# Shaping a nanobody against an HPr family phosphocarrier protein

A methionine on a helix marks this binding site, with leucines beside it and a second helix carrying charged side chains nearby. The target is an HPr family phosphocarrier protein from Lachnospiraceae, possibly one domain of it, and the binder is a nanobody. All structures and outcomes here are computed predictions that no experiment has verified.

Target sequence: MKKRPKSRKDAENMISLPLKFDEVESVEEFVNMVKRLDYDVDVKIGQCVFDAKSLMSVLMIAGNPDAVVEAHTNDIEAFKKKFKDYLQ

Starting nanobody: QVQLQESGGGLVQAGGSLRLSCAASGYTDSFDYMAWYRQAPGKEREFVAAIALDGSTEYADSVKGRFTISRDNAKNTVYLQMNSLKPEDTAVYYCAASLDGYEFVYIYWGQGTQVTVSS

Residues are numbered sequentially along each chain, without an antibody numbering scheme. Each variant is made from the running best and compared with it.

## 1. S98L

Binder Ser98, in CDR3, only grazes target Leu55. What does leucine do in its place?

Result: Predicted affinity is much higher, and S98L is carried forward. Leu98 rests against target Leu55, Met56 and Leu59. Covering this hydrophobic patch probably outweighs the accompanying loss of the salt bridge from binder Asp100 to target Lys35.

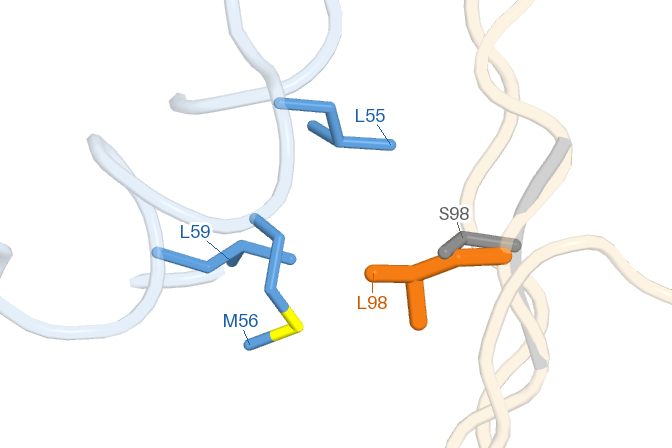
S98L, with the old side chain in gray, the new one in orange, and target Leu55, Met56 and Leu59 in blue. These views use one predicted model apiece and draw its polar contacts as dashes; the discussion ignores those that don't recur across predictions.

## 2. Y33K

In CDR1, binder Tyr33 lies against target Met56. Can lysine take over?

Result: Computed binding goes down sharply, and Tyr33 stays. The variant has no reliable bound position. An aromatic face probably suits methionine better than a flexible, charged chain does.

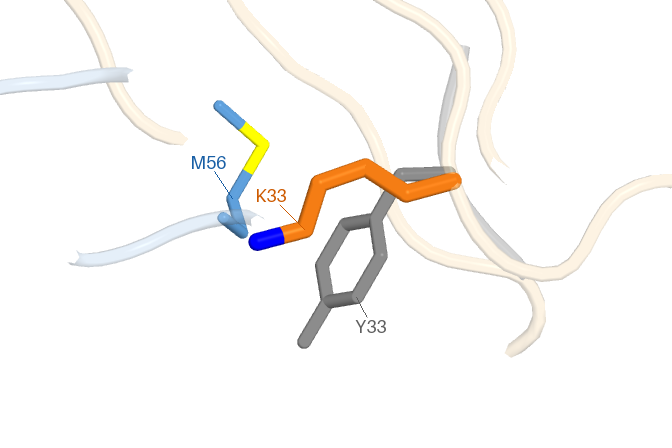
Y33K laid onto the earlier pose, beside target Met56.

## 3. V105H/I107M

Binder Val105 touches target Glu28, Val31, Lys35 and Leu55, while binder Ile107 touches target Glu28, Leu55 and Leu59. How do histidine and methionine fare at these CDR3 positions?

Result: The predicted loss is large, and neither mutation is kept. No dependable complex emerges. Compact, branched side chains may fit best between the helices, though the two effects cannot be separated.

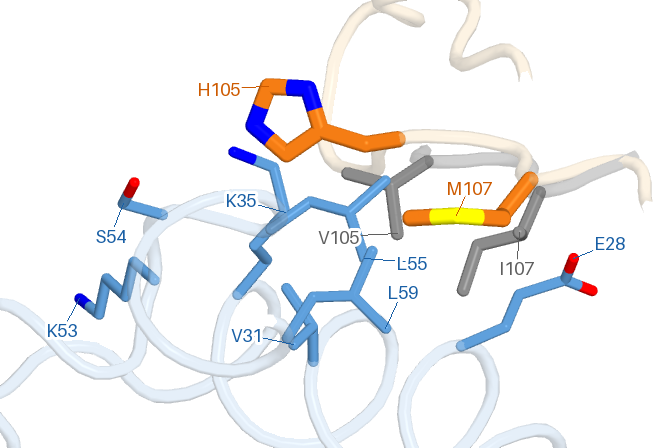
V105H/I107M on the earlier pose, with target Glu28, Val31, Lys35, Lys53, Ser54, Leu55 and Leu59.

## 4. L98D/Y102R

Binder Leu98 covers the hydrophobic patch, and the backbone of Tyr102, also in CDR3, hydrogen-bonds to target Lys35. What if both become charged?

Result: Predicted binding is greatly reduced, so the running best stands. The placement is uncertain, but the cost of burying aspartate against nonpolar side chains is a plausible cause.

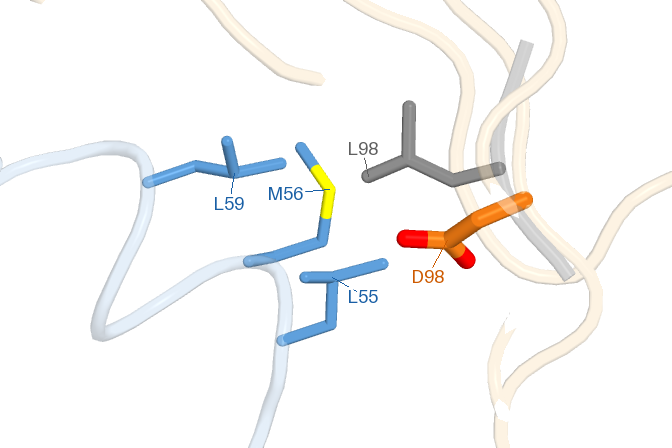
L98D with target Leu55, Met56 and Leu59.

## 5. D100I/I107H

In CDR3, binder Asp100 touches target Leu55 and hydrogen-bonds to its backbone, while binder Ile107 meets target Glu28, Leu55 and Leu59. Do isoleucine and histidine suit these spots?

Result: The pair is expected to hurt badly and is dropped. No clear binding mode appears. Isoleucine's side chain cannot hydrogen-bond, and histidine brings polarity to the target's leucines, so either could be responsible.

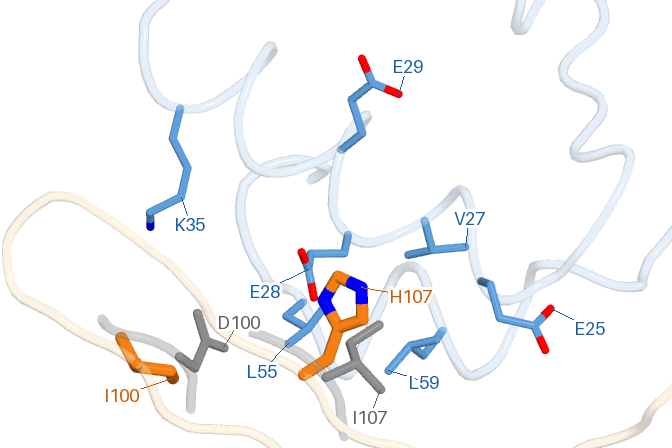
D100I/I107H on the earlier pose, with target Glu25, Val27, Glu28, Glu29, Lys35, Leu55 and Leu59.

## 6. D100R/G101S

Binder Asp100 bonds to the backbone of target Leu55, and binder Gly101 uses its own backbone to bond to target Lys35. What follows from arginine and serine here?

Result: Predicted affinity is far lower, and both mutations are discarded. The complex is poorly defined. Arginine may be repelled by nearby target lysines, and serine may restrict a turn that glycine allows.

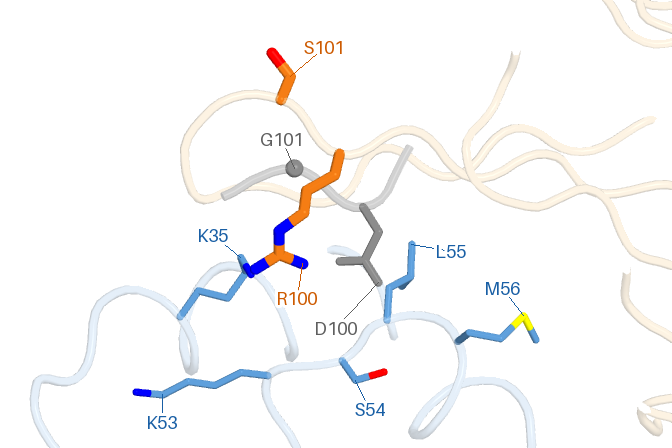
D100R/G101S on the earlier pose, with target Lys35, Lys53, Ser54, Leu55 and Met56.

## 7. V105S/I107Y

Binder Val105 and Ile107 both contact target Leu55, and their backbones bond to target Asn32 and Glu28, respectively. What if the first shrinks and the second grows?

Result: Computed binding falls steeply, leaving the running best unchanged. The nanobody cannot be placed with confidence. Serine probably gives up hydrophobic contact, while tyrosine may crowd the backbone bonds apart.

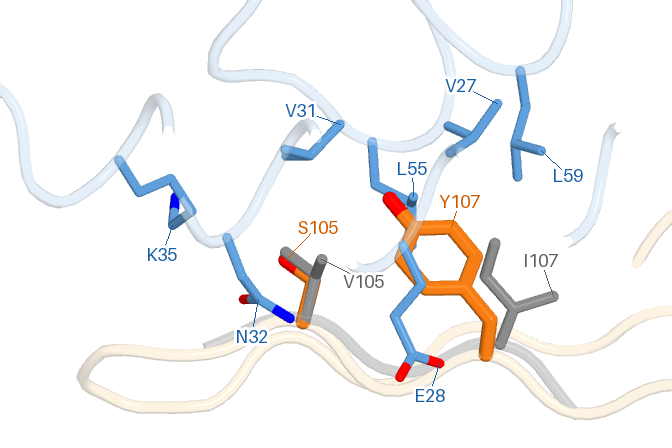
V105S/I107Y on the earlier pose, with target Val27, Glu28, Val31, Asn32, Lys35, Leu55 and Leu59.

## 8. Y102R/F104V

Binder Tyr102 makes a backbone hydrogen bond to target Lys35, and binder Phe104 brushes target Asn32 and Lys35. How does CDR3 fare without these rings?

Result: Predicted binding is improved, and both mutations join the running best. Arg102 only skims target Lys35, Val104 remains peripheral, and binder Asp100 regains its salt bridge to that lysine. The loop may settle more favorably, but the contacts at the mutated positions do not explain the gain, and neither mutation can be credited alone.

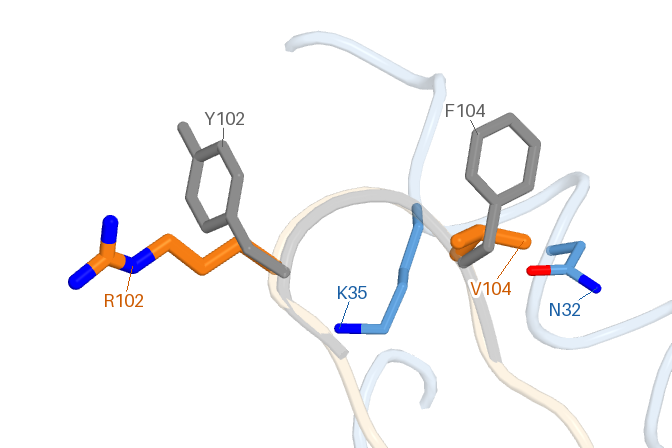
Y102R/F104V with target Asn32 and Lys35.

## 9. Y33V/I107N

Binder Tyr33 covers target Met56, and binder Ile107 leans on target Glu28, Leu55 and Leu59. Can valine and asparagine fill these roles?

Result: There is a large predicted loss, and neither is retained. No trustworthy pose is found. Valine may offer the methionine too little surface, and asparagine is probably too polar for the leucines.

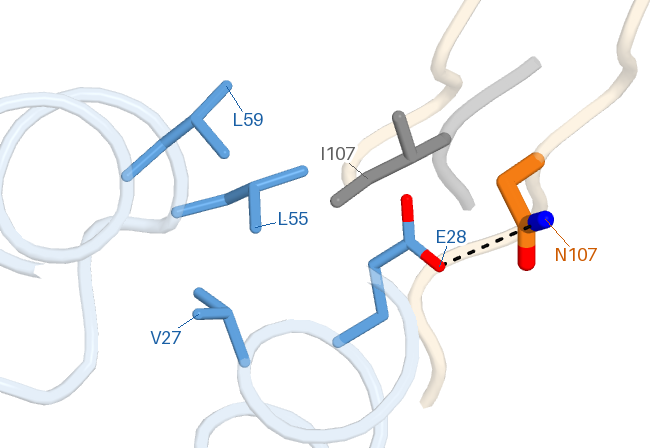
I107N with target Val27, Glu28, Leu55 and Leu59.

## 10. L99W/D100V

In CDR3, binder Leu99 scarcely reaches target Leu55, while binder Asp100 links to that residue's backbone and to target Lys35. What do tryptophan and valine bring?

Result: Predicted affinity is much lower, so the pair is set aside. The bound arrangement is unresolved. Valine cannot reproduce aspartate's polar bonds, and tryptophan's bulk might also disturb the loop.

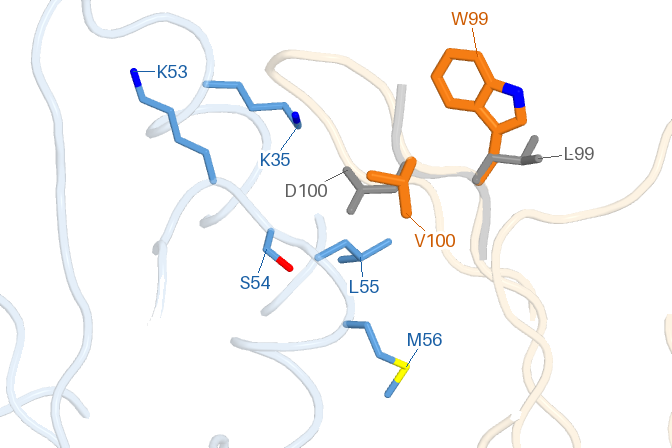
L99W/D100V on the earlier pose, with target Lys35, Lys53, Ser54, Leu55 and Met56.

## 11. E58K/D100L

Binder Glu58, in CDR2, touches target Met1 and Met60, and binder Asp100 engages target Lys35 and Leu55. What happens when both acids are replaced?

Result: Computed binding drops a long way, and both acids stay. With no firm pose, the cause is open. Leucine resembles aspartate in shape but lacks its hydrogen-bond acceptors, and the charge reversal in CDR2 may add a cost.

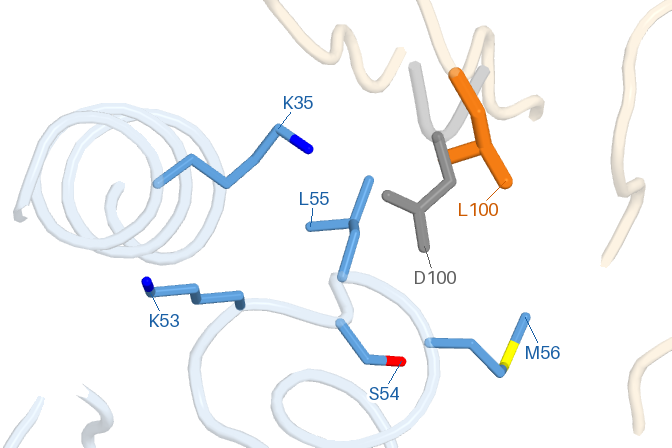
D100L with target Lys35, Lys53, Ser54, Leu55 and Met56.

## 12. L99D/G101V

Binder Leu99 lightly touches target Leu55, and the backbone of binder Gly101 bonds to target Lys35. How does the loop respond to aspartate and valine?

Result: Predicted binding is reduced, and the running best holds. Asp99 remains marginal, Val101 makes no lasting target contact, and binder Asp100 loses its salt bridge. Branched valine may disfavor the loop shape that reaches the lysine, although Asp99 could contribute.

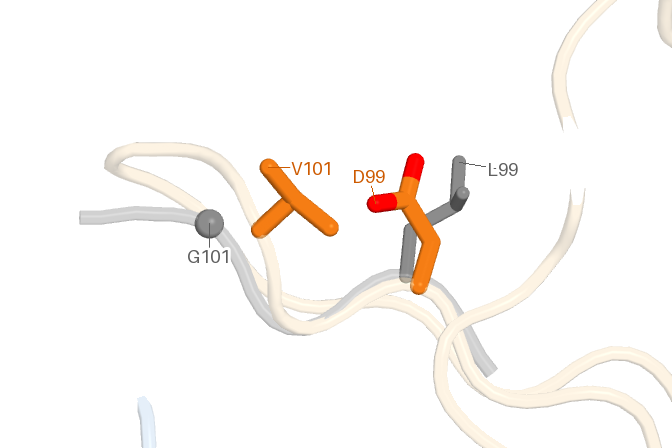
L99D/G101V, with no target residue close enough to be drawn.

## 13. L98D/V105T

Binder Leu98 sits on target Leu55, Met56 and Leu59, and binder Val105 on target Val31, Lys35 and Leu55. What do polar side chains of similar shape do?

Result: They are expected to hurt severely and are not kept. The model settles on no convincing complex. Both variants containing L98D fare poorly, suggesting that the patch disfavors charge, though neither tests that mutation alone.

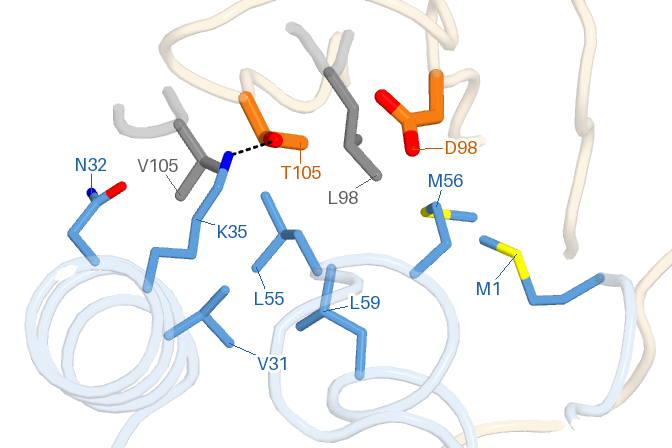
L98D/V105T with target Met1, Val31, Asn32, Lys35, Leu55, Met56 and Leu59.

## 14. I107G

Binder Ile107 contacts target Glu28, Leu55 and Leu59, with a backbone hydrogen bond to the glutamate. Is its backbone enough?

Result: Predicted affinity is far lower, and Ile107 stays. The variant has no secure placement. This single mutation shows that the side chain matters in the model, probably by covering the leucines and steadying the backbone.

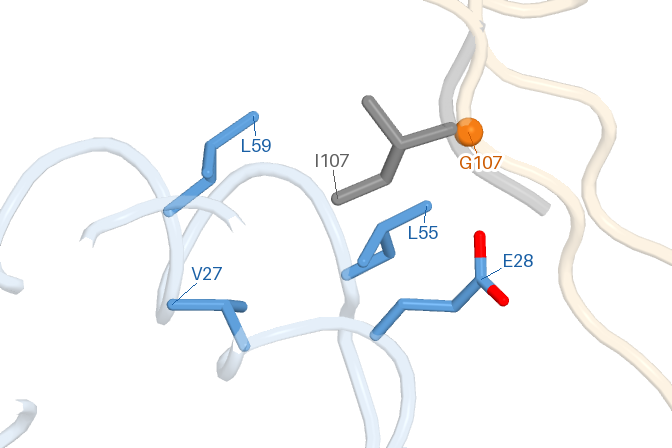
I107G on the earlier pose, with target Val27, Glu28, Leu55 and Leu59.

## 15. Y33M/E103D

Binder Tyr33 rests on target Met56, while CDR3's Glu103 hardly meets target Asn32 and Lys35. What comes of methionine and a shorter acid?

Result: Computed binding goes down, and neither mutation is adopted. Met33 still touches target Met56, but binder Ala50 no longer does, and binder Asp100 loses its salt bridge. Framework Trp109 gains contact with target Glu25. A rigid ring at binder position 33 may support the interface better, though E103D could share the blame.

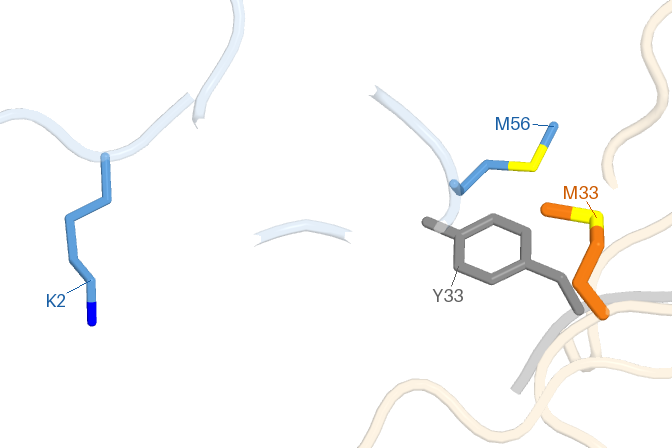
Y33M with target Lys2 and Met56.

## 16. D100F

Besides its polar bonds to target Lys35 and Leu55, binder Asp100 presses against that leucine. How does an aromatic ring compare?

Result: The predicted loss is large, and the mutation is rejected. No reliable geometry emerges. Phenylalanine probably adds awkward bulk while giving up both polar interactions.

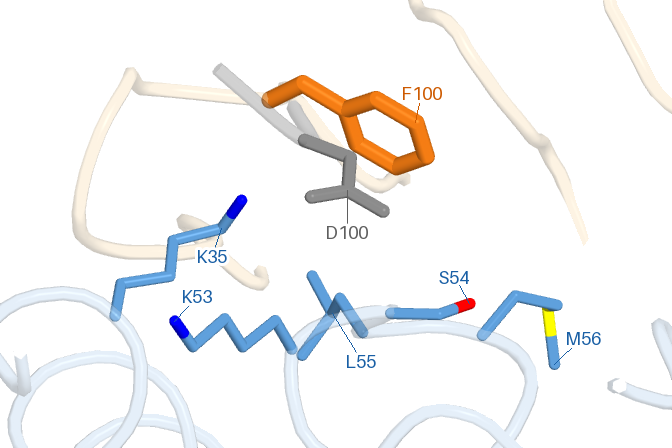
D100F on the earlier pose, with target Lys35, Lys53, Ser54, Leu55 and Met56.

## 17. D100N

Binder Asp100 pairs with target Lys35 and bonds to the backbone of target Leu55. Can its neutral counterpart, asparagine, substitute?

Result: Predicted binding is strongly reduced, so the running best is unchanged. Asn100 keeps the hydrogen bond but loses the salt bridge and the close packing against the leucine. Since the shape hardly changes, the negative charge appears important.

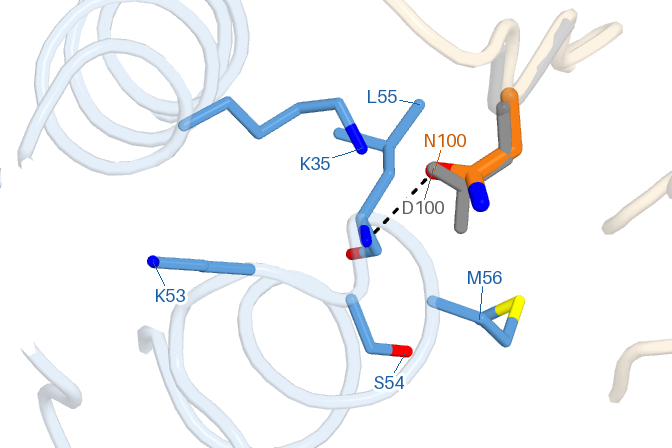
D100N with target Lys35, Lys53, Ser54, Leu55 and Met56.

## 18. Y33W/D100E

Binder Tyr33 contacts target Met56, and binder Asp100 contacts target Lys35 and Leu55. What do a larger ring and a longer acid do?

Result: Predicted affinity is higher, and both mutations are kept. Trp33 reaches target Met1 as well as Met56. Glu100 lacks the salt bridge but still lies against target Leu55, and it hydrogen-bonds to the backbones of target Leu55 and Met56. These residues begin a helix, where free backbone NH groups generally welcome a negative charge. Either mutation, or both, may supply the gain.

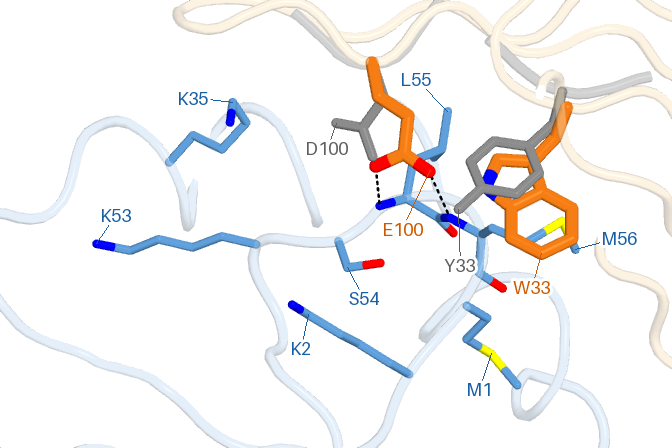
Y33W/D100E with target Met1, Lys2, Lys35, Lys53, Ser54, Leu55 and Met56.

## What does this target want from a binder?

Variant 18 is the best overall. It carries Y33W/S98L/D100E/Y102R/F104V, and its predicted binding is much stronger than that of the starting nanobody.

Final nanobody: QVQLQESGGGLVQAGGSLRLSCAASGYTDSFDWMAWYRQAPGKEREFVAAIALDGSTEYADSVKGRFTISRDNAKNTVYLQMNSLKPEDTAVYYCAALLEGREVVYIYWGQGTQVTVSS

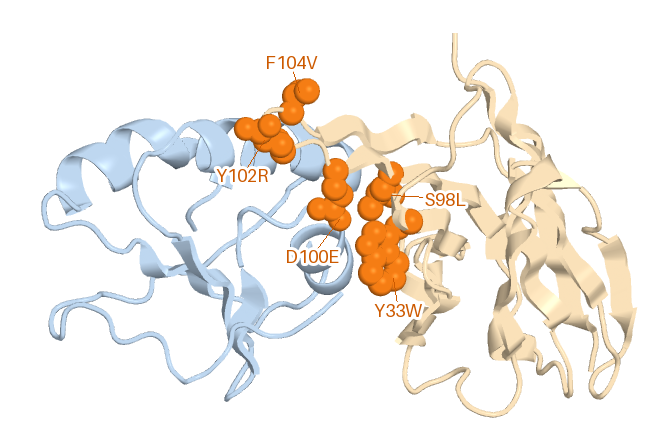
The whole final complex, with the target in pale blue, the binder in pale orange, and side chains that differ from the start as orange spheres.

The predictions favor hydrophobic cover for target Leu55, Met56 and Leu59. Leucine at binder position 98 gives the clearest single gain, and an aromatic ring at position 33 appears to suit the methionine. Binder Val105 and Ile107 extend this cover with branched, nonpolar side chains while their backbones bond to target Asn32 and Glu28.

They also favor an acid at binder position 100, facing the backbone at the start of the target's Leu55 helix, even without a salt bridge. Binder Gly101 and Arg102 make backbone bonds to target Lys35 in the final model, and positions 102 and 104 tolerate losing their rings.

Around this core, binder Tyr37 meets target Leu59, binder Ala50 meets target Met56, and binder Phe47 and Glu58 meet target Met60. Framework Arg45 and Trp109 cover target Val24, and framework Glu44 and Arg45 form salt bridges with target Lys20 and Glu25. None of these supporting residues is tested alone.

The predictions argue against lysine at binder position 33, glycine at 107, and uncharged residues at 100. Less certainly, because the mutations come in pairs, they also disfavor charge at 98, arginine at 100, replacing Gly101, and polar or bulkier side chains at 105 and 107.